# Mutations in a minibinder against an Oleidesulfovibrio anti-sigma factor antagonist

The chosen site on the anti-sigma factor antagonist from Oleidesulfovibrio mixes nonpolar side chains with serines, glutamines and charged groups across a largely helical surface. A binder must cover the nonpolar parts without stranding polar groups that would otherwise interact with water. All structures and changes in binding described here come from computation, not experiment.

Target sequence: MGGLSVEQQGDILHLGVDGELTQQVVPAIRKQCDKLLEIGVFTHLVVDLSGVPFIDSSGIGLLVSINSRLKGGGKHMLLYRPSDQAVKTLDLVQLLDFFTIIHTEDELLTVVGS

Starting binder sequence: SSSGLTKEELLEKVRRIISKLPPEVLAFIISIILNIFKGKPLNAPPDYDFSDMSKEDLMDVVVYLVSKGISEDTFERIVDEAIRRAERRRAAQ

In silico complex, binder last:
Amino acid sequence: MGGLSVEQQGDILHLGVDGELTQQVVPAIRKQCDKLLEIGVFTHLVVDLSGVPFIDSSGIGLLVSINSRLKGGGKHMLLYRPSDQAVKTLDLVQLLDFFTIIHTEDELLTVVGS
Amino acid sequence: SSSGLTKEELLEKVRRIISKLPPEVLAFIISIILNIFKGKPLNAPPDYDFSDMSKEDLMDVVVYLVSKGISEDTFERIVDEAIRRAERRRAAQ
Repeated sequence: MGGLSVEQQGDILHLGVDGELTQQVVPAIRKQCDKLLEIGVFTHLVVDLSGVPFIDSSGIGLLVSINSRLKGGGKHMLLYRPSDQAVKTLDLVQLLDFFTIIHTEDELLTVVGS
Repeated sequence: SSSGLTKEELLEKVRRIISKLPPEVLAFIISIILNIFKGKPLNAPPDYDFSDMSKEDLMDVVVYLVSKGISEDTFERIVDEAIRRAERRRAAQ
């Protein structure tokens, strides 16, 4: 409903975002994420960005905050198929290496299996 | 302050310093570091709004960005500028 699709496969929680990840939508998405992260039982969170053509600084802040929270709880976040714009923006702000980025299901299995 | 710290010692010092700063100042610190990485002056206006991040998340970003290439001397200047911006905002209203 409000910008997130949610599916869990074993210990992997998948979040799909559809549409721009910007200041106008980030507060609603953060509220939904806060609930999922508070009660969820998983080891890896996959944030599917394939449906996100544009991300602004508010969207970056959301991703950083989720990543930092999960690290504090011993869990891992993966960004799945970010757009070229998203990759460029993360690189420009020097946060690209802060995230684990994957583009294929095989990469996902490799990261989780490690 | 003084140079000669290992990277690990610098980042421990950075985390100690920023743990005492309010979130508004931390957001300014991040914005200033990003301006430096883009070749902009320290006092250039911020490009990004990090107000939705917790203090802990802001601290994590600061430590990470400093680790990418901010010297101790430059970090001290950044903190001074961030504090000045927070003071100007309070004085404005």

The 93-residue minibinder meets the target through helix 2, helix 3 and the loop between them. Every mutation is in the binder, and each variant is built on and compared with the template, the best design up to that point.

## K68N

K68, in helix 3 of the starting design, hydrogen-bonds to target Q94. The K68N variant is predicted to lose affinity for the target. No reliable bound structure emerges, so the new contacts are unknown. Asparagine may be too short to reach the same partner.

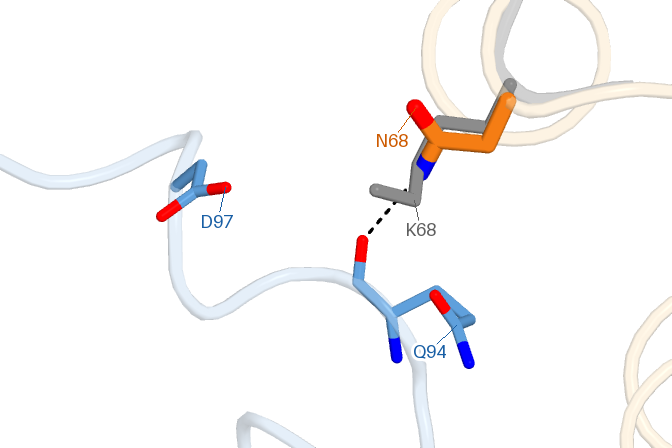
K68N near target Q94 and D97, with the old side chain in gray, the new one in orange and target residues in blue. In every panel, a dashed line is a polar contact in that particular model; a bond that most other predictions lack is treated as absent in the text.

## M53Q

Loop residue M53 rests against target G61. Relative to the template, modelled binding of M53Q is weaker. Its placement on the target is also uncertain. Glycine leaves an open patch on the target helix, which plausibly suits a nonpolar thioether better than an amide.

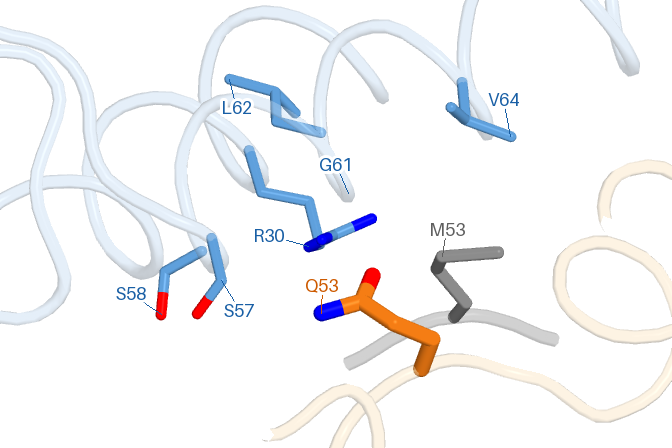
M53Q with target R30, S57, S58, G61, L62 and V64.

## K38R, Y48F and D60L

K38 in helix 2 grazes target L92, Y48 in the loop lies against target S57 and V93, and D60 in helix 3 only brushes target S68. Together, the three mutations appear to improve predicted binding greatly, and all enter the template.

R38 still only grazes target L92, while F48 contacts target L92 and V93, and L60 reaches target F98. Removing a hydroxyl and a carboxylate probably makes this face a better match for the nonpolar surface, although no mutation can be credited individually.

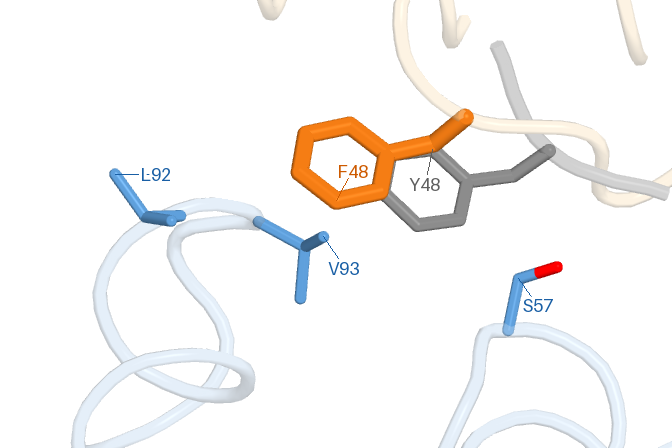
Y48F with target S57, L92 and V93.

## F48W, D49Q and K68Q

In the template, F48 covers target L92 and V93, the backbone of D49 hydrogen-bonds to target S57, and K68 lies against target Q94. When the three mutations are introduced, the modelled complex is much weaker, and the template stands.

W48 touches more of the target (S57, T89, L92 and V93), but Q49 loses the hydrogen bond and Q68 makes no consistent contact. Binder L65 also leaves target Q94. These losses may outweigh the larger ring's coverage, but the effect of tryptophan alone is unresolved.

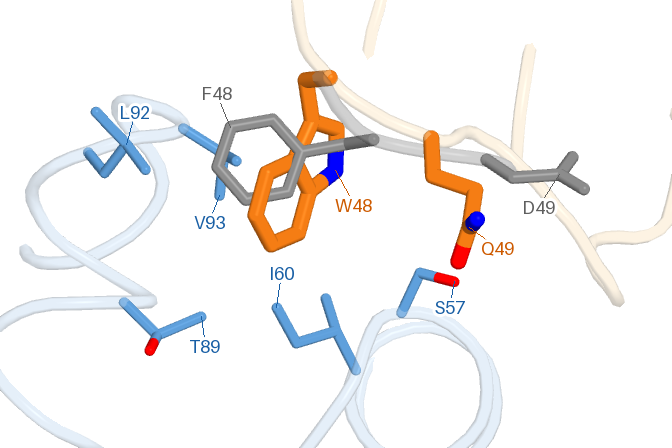
F48W and D49Q with target S57, I60, T89, L92 and V93.

## F50S

Loop residue F50 contacts target S57 and V93. Given F50S, the expected binding is greatly diminished. The variant has no dependable bound structure. Serine cannot replace the ring's nonpolar surface, which may both cover target V93 and support the binder's loop.

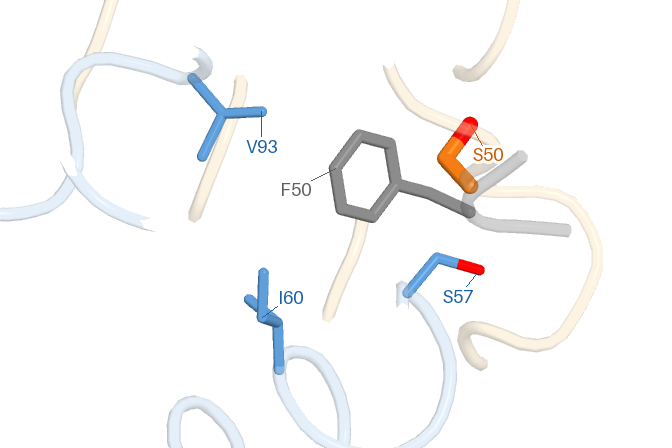
F50S with target S57, I60 and V93.

## F37Y, R38L and V61A

In helix 2, F37 lies against target Q94 and R38 grazes target L92; in helix 3, V61 contacts target V64. The triple variant is predicted to lose much of its affinity and is not retained.

The binder shifts on the target. Y37 touches target V93 and Q94, L38 touches target V93, and A61 has no stable contact. Binder F48 leaves target L92 and V93, and binder L34 leaves target Q94. The backbone of binder D49 gains a hydrogen bond to target R30 and binder F50 reaches target V64, but binder D52 approaches the like-charged target D34. The rearrangement probably costs more than it returns, and its cause cannot be assigned to one mutation.

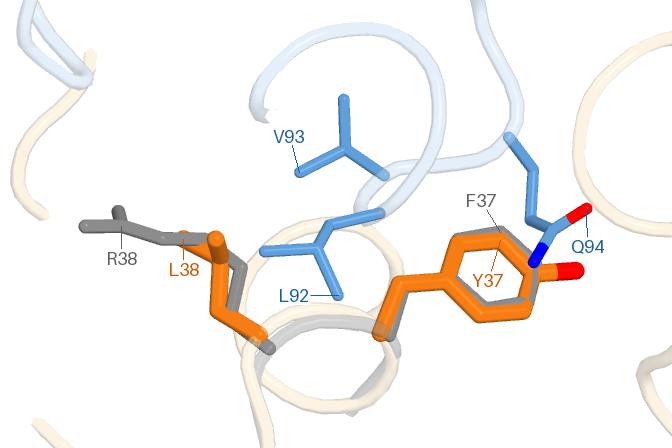
F37Y and R38L with target L92, V93 and Q94, the old binder superposed on the new pose.

## K68L

K68 rests on target Q94. Compared with the template, K68L gives far weaker computed binding and is set aside. Leucine makes only marginal contact with target Q94. Together with the asparagine and glutamine variants, this suggests that lysine's reach and charged tip suit the position better than a shorter, neutral group.

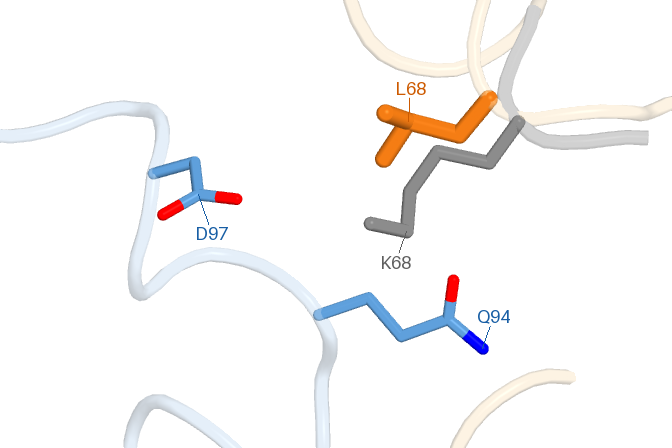
K68L with target Q94 and D97.

## D49P

D49 hydrogen-bonds to target S57 through its backbone. In the model, D49P appears to impair binding severely. The bond disappears and binder L65 leaves target Q94, although the backbone of binder D52 gains a bond to target S58. Proline lacks an amide hydrogen and restricts the backbone, so it probably disturbs the local loop geometry.

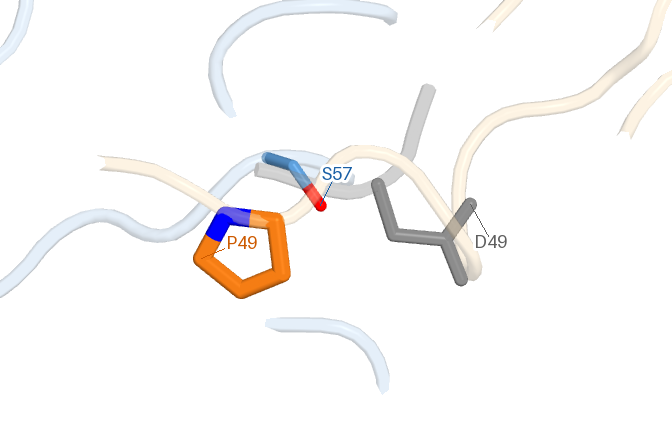
D49P with target S57.

## L34E

L34, in helix 2, contacts target V93 and Q94. When L34E is introduced, the predicted complex is about as tight as before, and the template keeps leucine. E34 still touches target V93, while binder D52 gains a backbone hydrogen bond to target S57 and binder V61 reaches target L95. Glutamate's methylene groups may preserve enough packing, with the other gains offsetting the lost contact with target Q94.

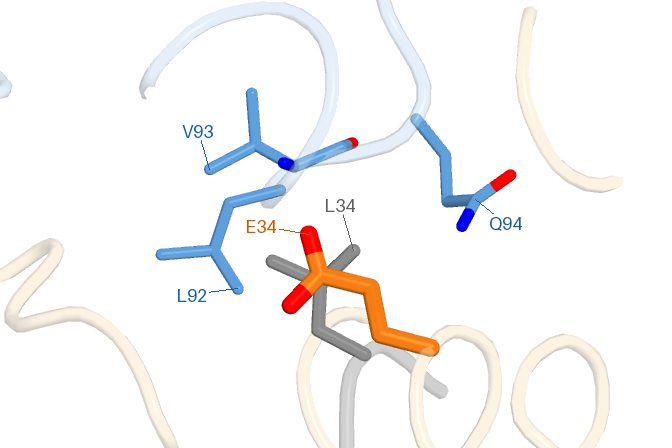
L34E with target L92, V93 and Q94.

## D49E

This mutation lengthens D49, whose backbone bonds to target S57, by one methylene. Given D49E, the model expects diminished binding, so aspartate stays. Like glutamine and proline, glutamate barely reaches target S57. Charge alone is therefore insufficient, and the short aspartate side chain may help hold the loop in its bonding conformation.

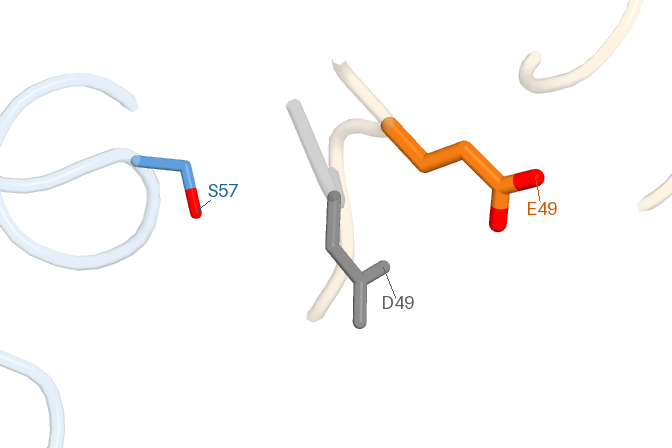
D49E with target S57.

## Y64T

Y64, in helix 3, lies against target L95 and F98 and hydrogen-bonds to the backbone of the latter. The Y64T variant is predicted to suffer a large loss of affinity. Threonine touches both residues but makes no hydrogen bond. It probably covers less surface, and its hydroxyl sits too near the helix to replace tyrosine's.

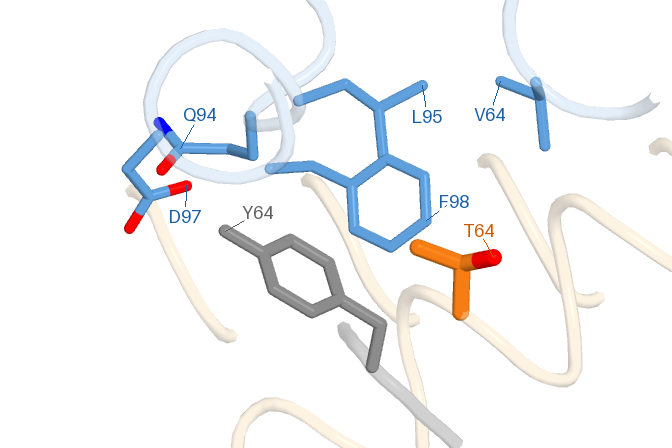
Y64T with target V64, Q94, L95, D97 and F98.

## V61I, V62I and Y64F

In helix 3, V61 contacts target V64, V62 has no persistent target contact, and Y64 both packs and hydrogen-bonds at target F98. Against the unchanged template, the combination is weaker in predicted binding.

I61 adds target L95, I62 remains out of contact, and F64 touches target L95, D97 and F98 without a hydrogen bond. The loss of that bond, shared with Y64T, is a plausible cause, although the isoleucines may contribute.

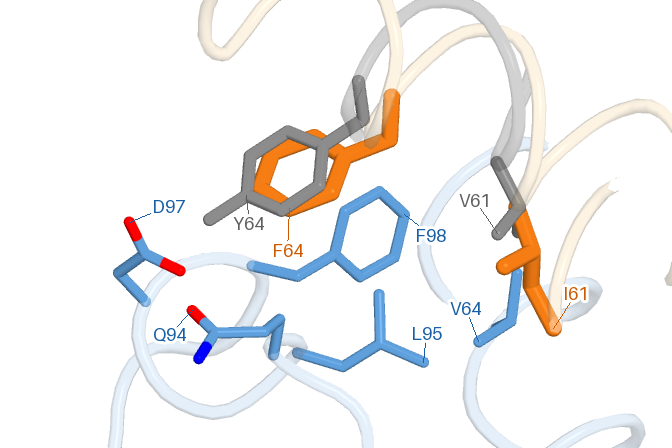
Y64F and V61I with target V64, Q94, L95, D97 and F98.

## I36V

I36, in helix 2, makes no sustained contact with the target. I36V appears to improve modelled binding and is carried forward. Valine does not engage the target either, so the contacts do not explain the gain; an effect on packing within the binder is possible.

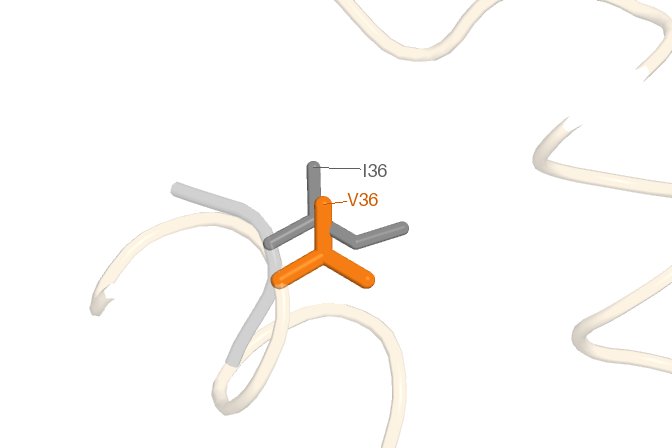
I36V, with no target residue close enough to be drawn.

## F37R

F37 lies against target Q94. When F37R is introduced, the computed complex is weaker, and phenylalanine is kept. R37 both touches and hydrogen-bonds to target Q94, but binder K68 loses its packing there. The two long cationic side chains may compete for one partner.

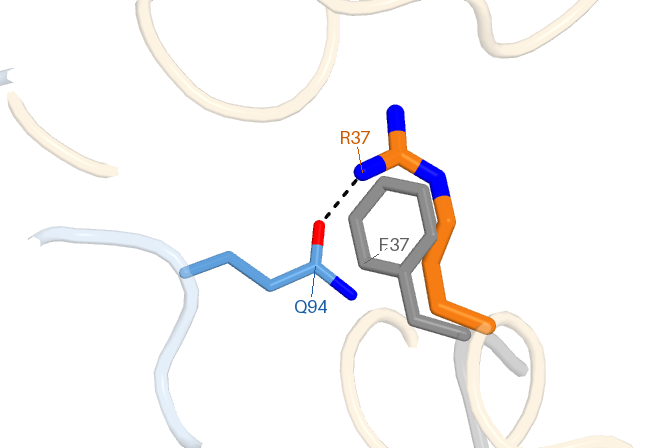
F37R with target Q94.

## S54E

Loop residue S54 has no consistent target contact. Given S54E, the model expects improved binding, and the variant becomes the template.

E54 only grazes target R30, so any direct benefit may be a longer-range charge attraction. Elsewhere, binder R38 gains a hydrogen bond to the backbone of target L92, and binder F48 adds target S57 and I60. Binder F50 leaves target S57, binder D52 loses a hydrogen bond to target S58, and binder M53 leaves target V64. The gain may thus reflect a resettling of the loop.

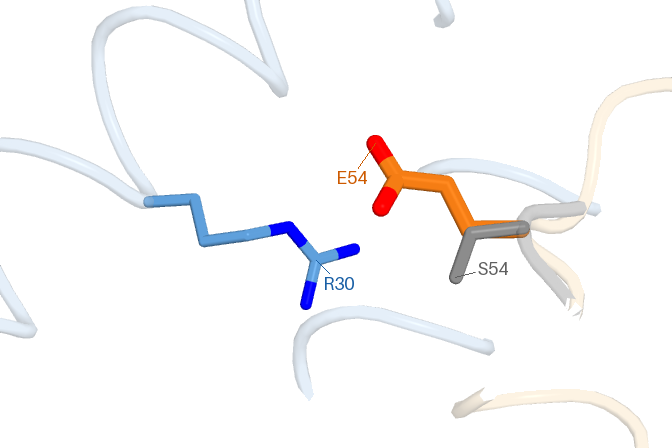
S54E with target R30, the old binder superposed on the new pose.

## D47E

Loop residue D47 only brushes target L92. The D47E variant is predicted to keep roughly the template's affinity and is not adopted. Glutamate makes the same marginal contact, suggesting that side-chain length matters little here.

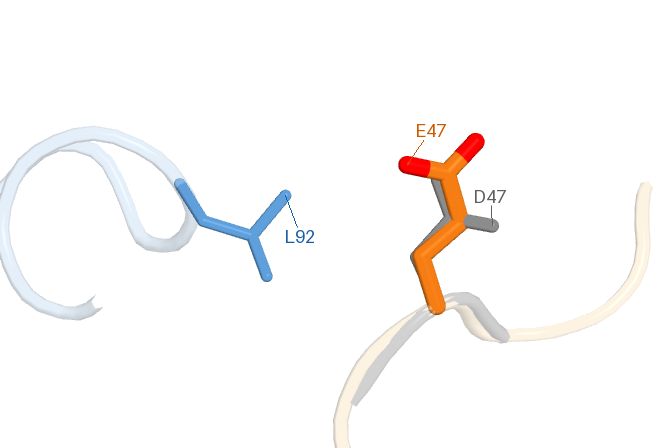
D47E with target L92.

## F48M

F48 now spans target S57, I60, T89, L92 and V93. Relative to the template, predicted binding of F48M is far weaker. Methionine retains the first three contacts but loses target L92 and V93. Binder M53 also leaves target I60, while binder R38 packs against target L92. A flexible chain probably cannot span this patch as a phenyl ring does.

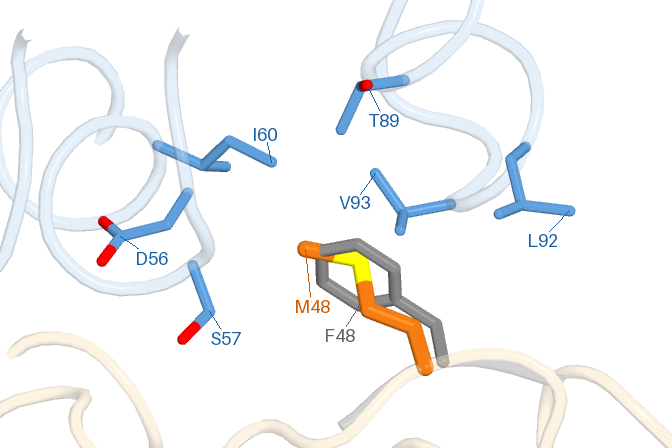
F48M with target D56, S57, I60, T89, L92 and V93.

## The final design

The best design carries I36V, K38R, Y48F, S54E and D60L. Its interface is modelled with confidence, and its predicted binding is far stronger than that of the starting design.

Final binder sequence: SSSGLTKEELLEKVRRIISKLPPEVLAFIISIILNVFRGKPLNAPPDFDFSDMEKEDLMLVVVYLVSKGISEDTFERIVDEAIRRAERRRAAQ

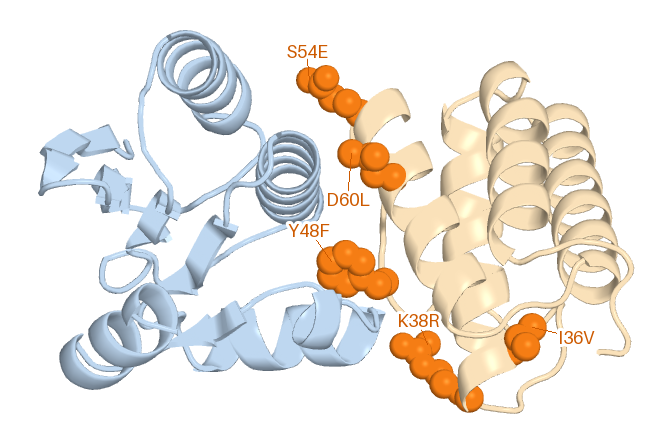
The final complex, with the target in pale blue, the binder in pale orange and side chains that differ from the start as orange spheres.

## What the target wants from a binder

The predictions favor a loop with a nonpolar face: phenylalanine at binder position 48 over target I60, T89, L92 and V93, phenylalanine at 50 on target V93, and methionine at 53 over target G61. Aspartate is preferred at binder position 49, whose backbone bonds to target S57.

In helix 3, they favor binder Y64 against target L95 and F98, with its hydrogen bond intact. Binder L60 and V61 cover target V64, although neither is tested alone. Around target Q94, the preferred binder residues are K68, which ends up bonding to both its backbone and side chain, and F37. Binder R38 bonds to the backbone of target L92. Acidic residues appear to suit the vicinity of target R30, where binder D57 forms a salt bridge and binder E54 lies nearby.

Binder positions 34 and 47 tolerate glutamate, and valine at 36 is favored despite making no steady contact. The predictions argue against removing the rings at 48, 50 or 64, placing an amide at 53 or arginine at 37, and replacing D49 or K68. Additional contacts do not by themselves ensure stronger predicted binding, particularly when existing ones are displaced.